Mutating an antibody Fv against a PemK/MazF family toxin

The surface covered by this antibody was mostly loops, rich in lysine and aspartate, together with a small hydrophobic patch on the strands and a lysine from a helix. It belongs to a PemK/MazF family toxin of a type II toxin-antitoxin system, from a Campylobacteraceae bacterium. Nothing here was measured: all structures and effects came from computational prediction.

Target: MKRIEQGDIYLVNFGRKYNSEIGKIRPAVIVQHDMLNRTLPHVRYKGVLVVPLTTDDVITEYKITVSKRENLHKDSFIIANWICTIDYTHILFEKGRLTKLRAQEIEELKKRICALM

Starting Fv: VH: EVQLQESGPSLVKPSQTLSLTCSVTGDSITSHRWSWIRKFPGNKLEYMGYIRYSESTFYHPSLKSRISITRDTSKNQYYLQLNSVTTEDTATYYCARSDLEYWGQGTSVTVSS VL: DIVLTQSPATLSVTPGDSVSLSCRASQSIIFLLHWYQQKSHESPRLLIKYADILESGIPSRFSGSGSGTDFTLSINSVETEDFGMYFCQQDLGDGLTFGGGTKLEIK

Here is the predicted structure of the unmutated complex.
């Protein structure tokens, strides 16, 4: 079972068509604690909390810019209120990790997510 | 369902400006980037550029001096202007969402005297 | 610009044949390559994303492979509806480019 860490960005298959705008293959950042990531082999339902990225310039206060780097080849935006749970098996591990958020970016994302509540 | 449709003249004289409209239904143009692509005689495809909701644009370097992509969010339309056309601009023009999953049907434009 | 070179330019086959179409990039594009089909008088249709992921609604006789600079589109048992143009497209950064195309035609 491939190890995942908070802040990792992978390509994720969000499913076919339930939500056509989100149901596509997109980069997504893993936002859950590494404690939860370490428990994945031991739980029945392997849900992973993620936030999708988009290259579209959406106007929202919940947007965080992620400049292109490593295998993330386009300037992208994390849209914090698009947070969702996906099945671990929907992570496209064979395409490799695209990049990982820096600690400062993770903290900003957490702040934006908490502001939704 | 997302649908795109090009409209505009089929014949333009050399040195004039080519103006095309893309009408989008089934999606708001504010939620994505929107592109223009053209296909030359001989089946060569050229990516011309895109526009974001913020109105920032990307243009192919070879076209940068002649191209303008704009939009009207109230009509859910975006536009192509290509200035100073020559016969080499004869092509089928497509509008497309920038992930290139949804394309218009294409509109044939001939540049001729 | 990243140049994509498709070969062969024309491929003549009989329905039922299996074929492979080549796309080579002038520099590594890792897996950021997509394949399109364009039939006469139609707009391009996306077939394969990210080198090897089949688009929803595309028949399983289509498949893709490759990474880096060398990519292949395969059609197992060509059907009459498959004849037309095939384009590869690279998605590295904002400067998208297309290959010159391969024409698949009936022999």
């Amino acid at each position: 079972m491939k190890r995942i860490e908070q802040g990792d960005i992978y390509l994720v298959n969000f499913g076919r068509k339930y939500n056509s705008e989100i149901g596509k293959i997109r980069p997504a950042v893993i936002v859950q604690h590494d404690m939860l990531n370490r428990t994945l082999p031991h739980v029945r339902y392997k849900g992973v909390l993620v936030v999708p990225l988009t290259t579209d310039d959406v106007i929202t206060e919940y947007k965080i810019t992620v400049s292109k780097r490593e295998n993330l080849h386009k300037d992208s935006f994390i849209i914090a209120n698009w947070i969702c749970t996906i099945d671990y098996t929907h992570i496209l591990f064979e395409k490799g990790r695209l990049t990982k958020l820096r600690a400062q970016e993770i903290e900003e994302l957490k702040k934006r997510i908490c502001a939704l509540m | 369902e997302v649908q795109l449709q090009e409209s505009g003249p089929s014949l333009v004289k050399p040195s004039q400006t080519l103006s095309l409209t893309c009408s989008v239904t089934g999606d708001s143009i504010t939620s994505h980037r929107w592109s223009w692509i053209r296909k030359f005689p001989g089946n060569k495809l050229e990516y011309m550029g895109y526009i974001r909701y913020s109105e920032s644009t990307f243009y192919h370097p070879s076209l940068k001096s002649r191209i303008s992509i704009t939009r009207d969010t109230s009509k859910n339309q975006y536009y192509l202007q290509l200035n100073s056309v020559t016969t080499e601009d004869t092509a089928t023009y497509y509008c497309a969402r920038s992930d290139l999953e949804y394309w218009g049907q294409g509109t044939s434009v001939t540049v001729s005297s | 610009d990243i140049v994509l070179t498709q070969s062969p330019a024309t491929l003549s086959v009989t329905p039922g044949d299996s074929v492979s179409l080549s796309c080579r990039a002038s520099q590594s594009i890792i897996f950021l390559l997509h394949w399109y089909q364009q039939k006469s008088h139609e707009s391009p249709r996306l077939l394969i994303k990210y080198a090897d992921i089949l688009e929803s609604g595309i028949p399983s006789r289509f498949s893709g492979s490759g990474s880096g600079t060398d990519f292949t589109l395969s059609i197992n048992s060509v059907e009459t509806e498959d004849f037309g143009m095939y384009f590869c497209q690279q998605d590295l950064g904002d400067g998208l480019t297309f290959g010159g195309g391969t024409k698949l035609e009936i022999k």

HC and LC mark the antibody's heavy and light chains, each numbered sequentially from its first residue. At the start, the HC lay against the target's T55 to I59 loop and reached E21, while the LC covered target L11, I25, H73, K74 and K95. Each variant was made from the running best and compared with it.

1. HC H32R with LC G93S had a negative predicted effect. HC H32, in CDR-H1, had only grazed target D56, and LC G93, in CDR-L3, had lightly touched target H73 and K74. The variant could not be placed reliably on the target, so there were no new contacts to interpret and neither mutation could be singled out. The starting design remained the running best.

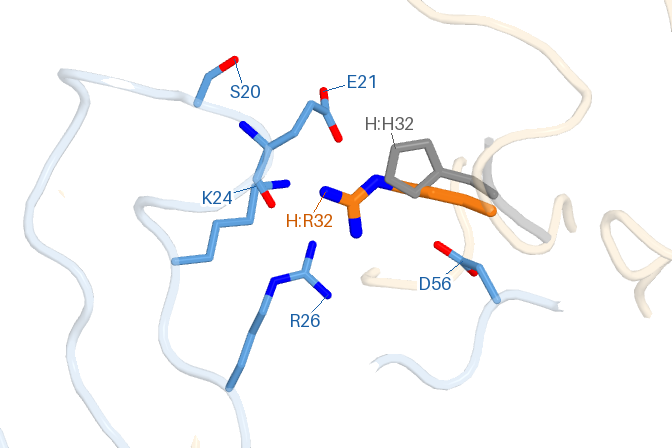
HC H32R overlaid on the earlier design's pose near target E21, K24, R26 and D56, with the old side chain gray, the new one orange and target residues blue. Each close-up shows one of several predicted models, with close polar atoms joined by dashes; the text goes by what most predictions agree on, which may be fewer bonds.

2. HC R97S made the modelled interaction stronger. The arginine, in CDR-H3, had formed a salt bridge with target E21 but also sat close to the positive charge of target K24. Serine made no lasting contact with the target. Giving up a salt bridge can pay when the same side chain suffers repulsion, and that was plausibly the trade here. This variant became the running best.

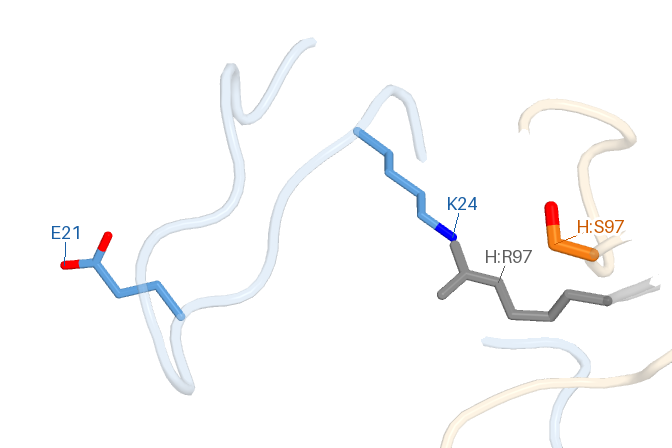
HC R97S with target E21 and K24.

3. HC D99Y with LC I53V was expected to be a much weaker binder. HC D99, in CDR-H3, had no persistent target contact, whereas LC I53, in CDR-L2, rested on target I25. No dependable binding geometry emerged. The pair removed a negative charge near target K24 and shortened a hydrophobic side chain, and this variant alone could not separate those effects. It was dropped.

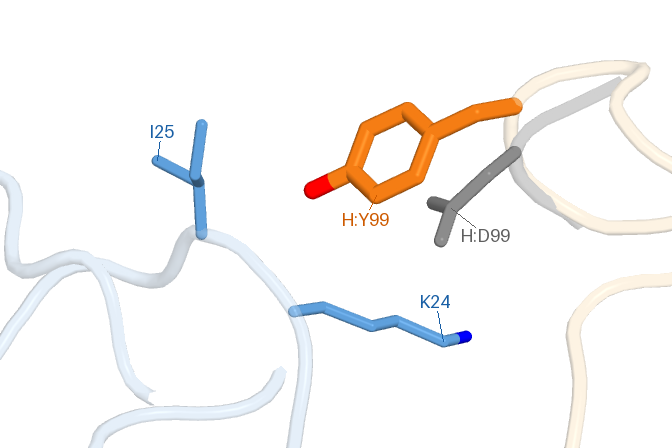
HC D99Y overlaid on the earlier design's pose, with target K24 and I25.

4. HC D27W with LC D94Y had a strongly negative predicted effect and was discarded. Neither aspartate, in CDR-H1 and CDR-L3 respectively, had been in steady contact with the target, and the variant's placement was uncertain. The contacts therefore did not explain the loss. One possibility is that replacing acids with bulky aromatics cost longer-range attraction to the target's lysines.

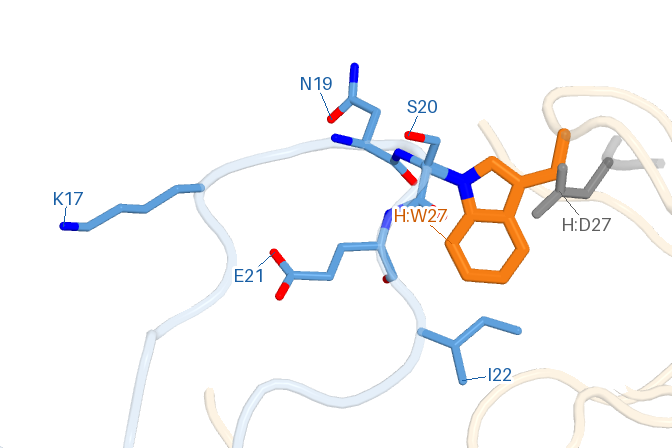
HC D27W beside target K17, N19, S20, E21 and I22.

5. With LC Y50H and LC G93E, the modelled interaction got much weaker. LC Y50, in CDR-L2, had lain against target L11 and I25 and shared a backbone hydrogen bond with target K95, while LC G93 had only skimmed target H73 and K74. No reliable complex was obtained. A smaller, more polar histidine would probably cover the hydrophobic patch less well, although the glutamate could also have contributed. Neither was kept.

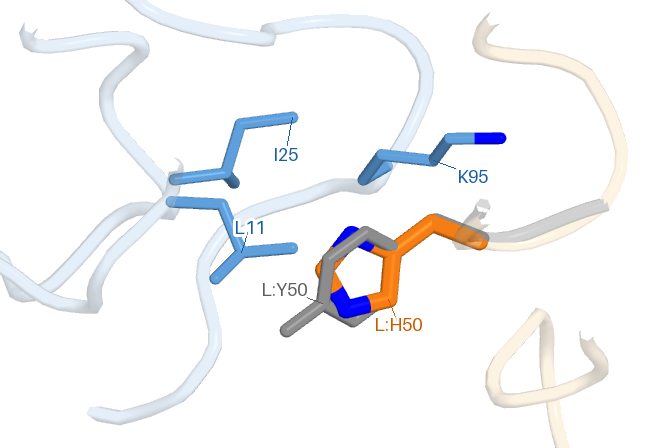
LC Y50H overlaid on the earlier design's pose, with target L11, I25 and K95.

6. LC G93E alone was predicted to give a weaker binder and was not kept. Glycine's light touch on target H73 and K74 disappeared, and the glutamate found no stable partner despite the nearby lysine. Opposite charges evidently needed more than proximity to pair up. The loss was smaller than in variant 5, suggesting that LC Y50H had added to the damage there.

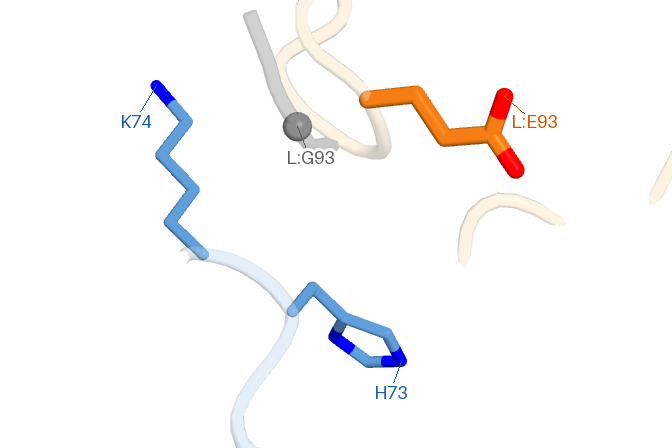
LC G93E near target H73 and K74.

7. HC R33P sharply weakened the modelled interaction. This CDR-H1 arginine sat near target K74, an unfavorable pairing of like charges. Proline removed that charge, but the variant had no trustworthy position on the target, so the contacts offered no explanation. Whatever repulsion was relieved did not pay off in this background, and the arginine stayed.

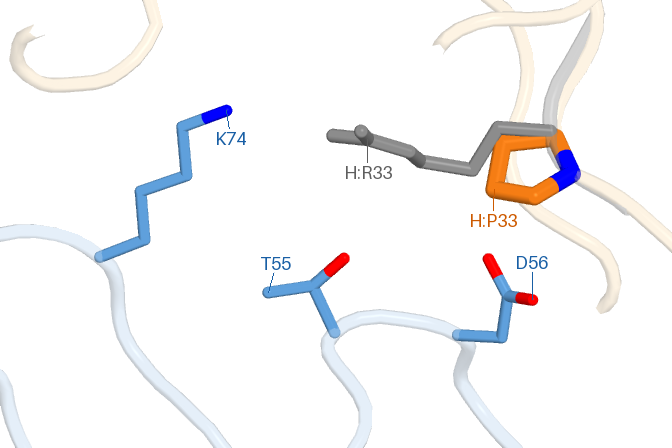
HC R33P overlaid on the earlier design's pose, with target T55, D56 and K74.

8. For LC L32A with LC Y50L, the predicted effect was strongly negative. LC L32, in CDR-L1, had leaned on target H73, and LC Y50 had covered target L11 and I25. The variant did not settle into a credible pose. Both mutations shrank side chains that were in contact with the target, so lost packing was a likely cause, though its share at each site was unknown. The running best was unchanged.

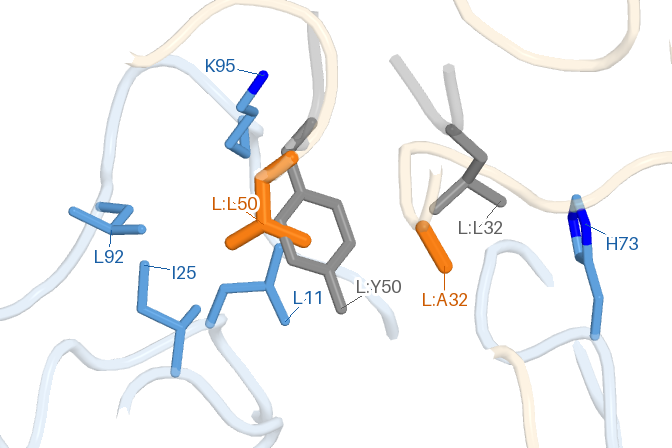
LC Y50L and LC L32A with target L11, I25, H73, L92 and K95.

9. LC I53V on its own was expected to bind much more weakly and was rejected. Isoleucine had been in contact with target I25, whereas the valine variant could not be positioned with confidence. Valine is just one carbon smaller, so the fit against I25 appeared to be exacting. This mutation would have been enough to account for variant 3, leaving the effect of HC D99Y unresolved.

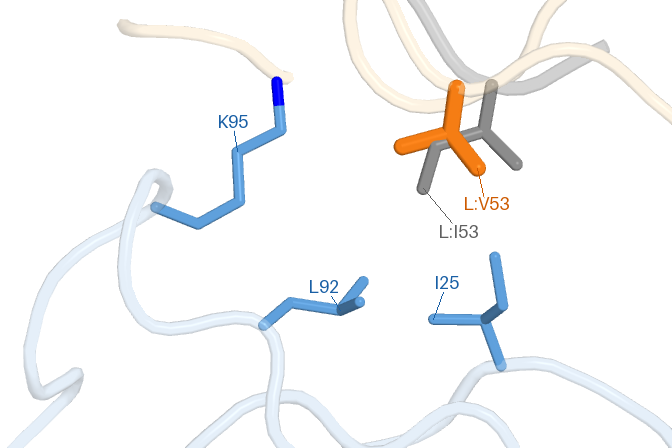
LC I53V with target I25, L92 and K95.

10. HC S54N with LC I53L also left the modelled interaction much weaker. In CDR-H2, serine's hydrogen bond to target D57 gave way to a glancing contact from asparagine. LC L53 still lay against target I25 and reached target K95 as well. The lost hydrogen bond was the more visible cost, since a short hydroxyl side chain suits a nearby carboxylate, but leucine's different branching might also have mattered. Both were left behind.

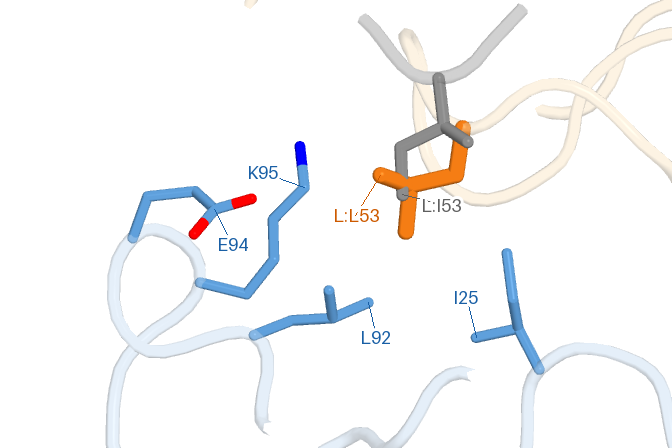
LC I53L with target I25, L92, E94 and K95.

11. LC D91E with LC L92I had a negative predicted effect. In CDR-L3, glutamate preserved aspartate's salt bridge with target K74, and isoleucine preserved leucine's packing against target H73. With the same partners before and after, the contacts did not account for the decline. Even conservative swaps alter reach and shape, which may have mattered here. The original residues were retained.

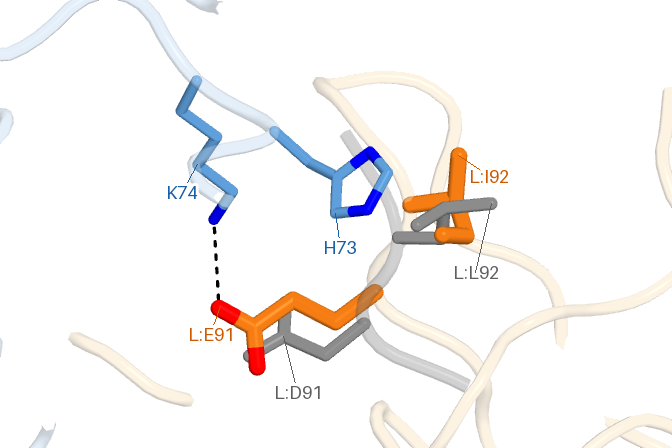
LC D91E and LC L92I with target H73 and K74.

12. LC I30R with LC L32Y was expected to be a stronger binder. In CDR-L1, isoleucine had only brushed target N71 and H73. Arginine lay along N71 and hydrogen-bonded to its backbone, its side chain and H73. Tyrosine took over leucine's packing against H73, and the framework residue LC K49 gained contact with target I25. A long hydrogen-bond donor seemed well suited to this polar loop, but the gain belonged to the pair, which was carried forward in the new running best.

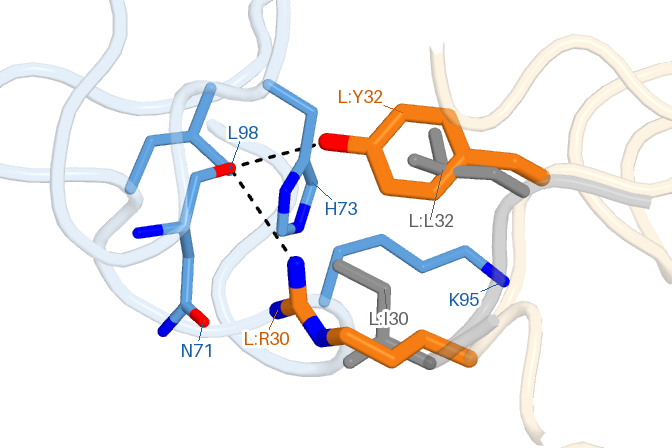
LC I30R and LC L32Y with target N71, H73, K95 and L98.

13. LC G93E, tried in this new background, left the modelled interaction essentially unchanged. Glutamate skimmed target H73 and K74 as glycine had, and also target K68, without forming a salt bridge. Elsewhere, HC S54 traded a backbone hydrogen bond with target D57 for packing, and LC K49 lost contact with target I25. The mutation was better tolerated than in variant 6 but offered no advantage, so glycine stayed.

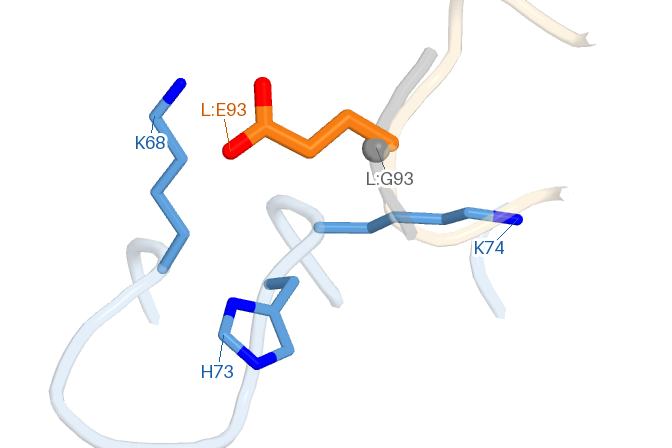
LC G93E with target K68, H73 and K74.

14. LC D52H made the modelled interaction weaker and was set aside. The CDR-L2 aspartate had formed a salt bridge with target K95, and histidine replaced it with a hydrogen bond. A mostly neutral ring can accept a hydrogen bond from lysine but cannot balance its charge, which probably explained the loss.

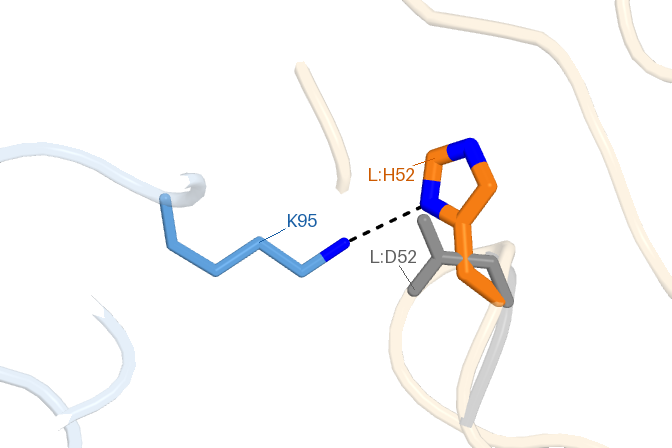
LC D52H with target K95.

15. LC D52E had a strongly negative predicted effect. Glutamate kept the salt bridge with target K95 and also lay against that lysine, but it came close to the negative charge of target E94. Meanwhile, LC D91 gained packing against target K74 and LC K49 lost contact with target I25. Together with variant 14, this suggested that the site needed an acid short enough to pair with K95 while staying clear of E94. Aspartate was kept.

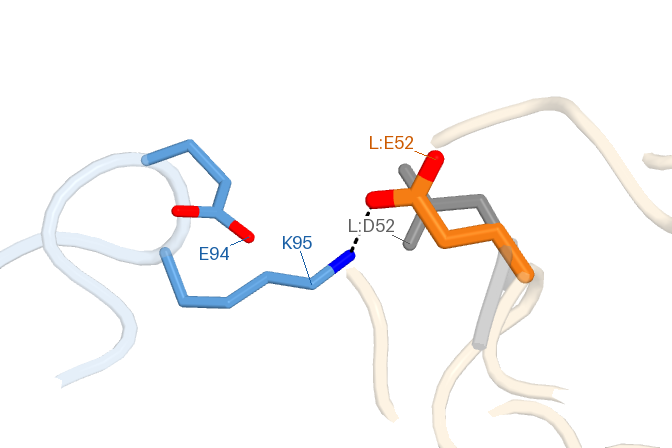
LC D52E with target E94 and K95.

16. HC R33P, now alongside LC R30 and LC Y32, strengthened the modelled interaction and gave a new running best. Arginine had hydrogen-bonded to target T55 and D56 and lain against both, while sitting near target K74. Proline kept only the packing against D56 and removed the charge conflict. HC R52, in CDR-H2, gained a hydrogen bond to the target T55 backbone and a salt bridge with target D57. The contrast with variant 7 suggested that the altered CDR-L1 held the complex well enough for the HC to rearrange.

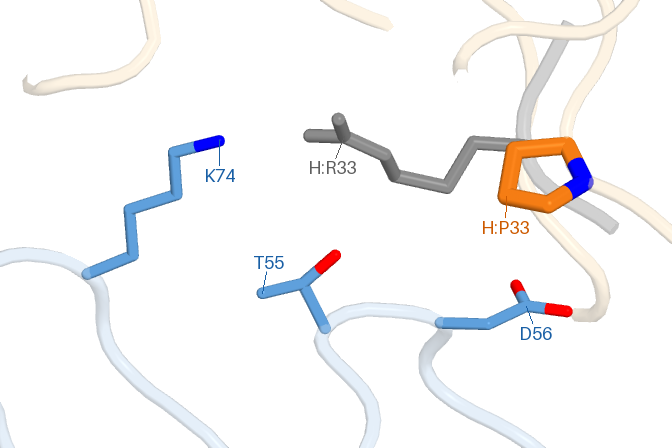
HC R33P with target T55, D56 and K74.

17. LC Y50F was neutral in the prediction. Phenylalanine covered target L11 and I25 just as tyrosine had, and the backbone hydrogen bond with target K95 remained. The hydroxyl therefore seemed dispensable. Read with variants 5 and 8, both double mutants, this pointed tentatively to the six-membered aromatic ring as the useful part. The running best kept its tyrosine.

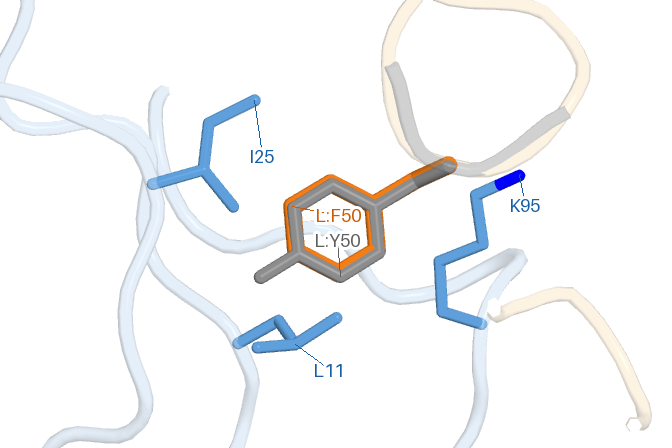
LC Y50F with target L11, I25 and K95.

18. HC P33R with LC R30I, both reversions, was expected to be a much weaker binder and was not adopted. HC R33 regained its hydrogen bond to target T55 but again sat near target K74. HC R52 lost its bonds to target T55 and D57, and HC Y53 lost a backbone hydrogen bond with D57. LC I30 rested on target H73, without arginine's hydrogen bond there or its contact with target N71. Both sites probably contributed, and retaining LC Y32 did not compensate.

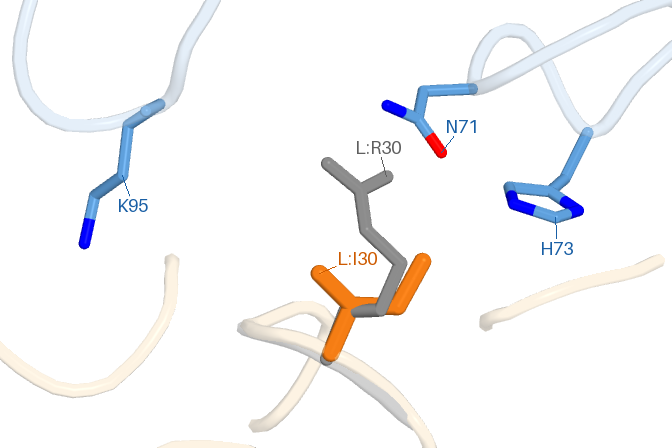
LC R30I with target N71, H73 and K95.

The best design overall was variant 16, carrying HC R33P, HC R97S, LC I30R and LC L32Y. Its interface was modelled with confidence, and it was expected to be a much stronger binder than the starting Fv.

Final Fv: VH: EVQLQESGPSLVKPSQTLSLTCSVTGDSITSHPWSWIRKFPGNKLEYMGYIRYSESTFYHPSLKSRISITRDTSKNQYYLQLNSVTTEDTATYYCASSDLEYWGQGTSVTVSS VL: DIVLTQSPATLSVTPGDSVSLSCRASQSIRFYLHWYQQKSHESPRLLIKYADILESGIPSRFSGSGSGTDFTLSINSVETEDFGMYFCQQDLGDGLTFGGGTKLEIK

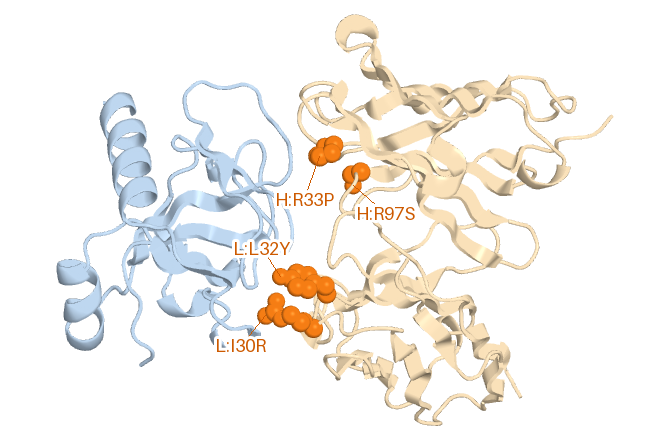
The whole final complex, with the target pale blue, the binder pale orange and the side chains that differ from the start shown as orange spheres.

On the target's acidic loop, the predictions favored hydrogen-bond donors and a well-placed positive charge: HC R52, Y53, S54 and S56 gathered around target D57, with HC Y53 also covering target V58 and I59. Proline at HC 33 suited target D56, but only once CDR-L1 had changed. At target N71 and H73, the preferred combination was a long donor at LC 30 and an aromatic at LC 32, supported by LC L92. Target L11 and I25 called for close hydrophobic packing, with tyrosine or phenylalanine at LC 50, isoleucine at LC 53, and LC F31 and K49 alongside.

The target's lysines were met by aspartates in the final model: LC D52 at K95, LC D91 at K74, HC D99 at K24 and HC D27 at K17, with only LC D52 tested in isolation. The predictions argued against shrinking the hydrophobic contacts, extending an acid toward target E94, or leaving arginine near target K24 or, once CDR-L1 had changed, near target K74.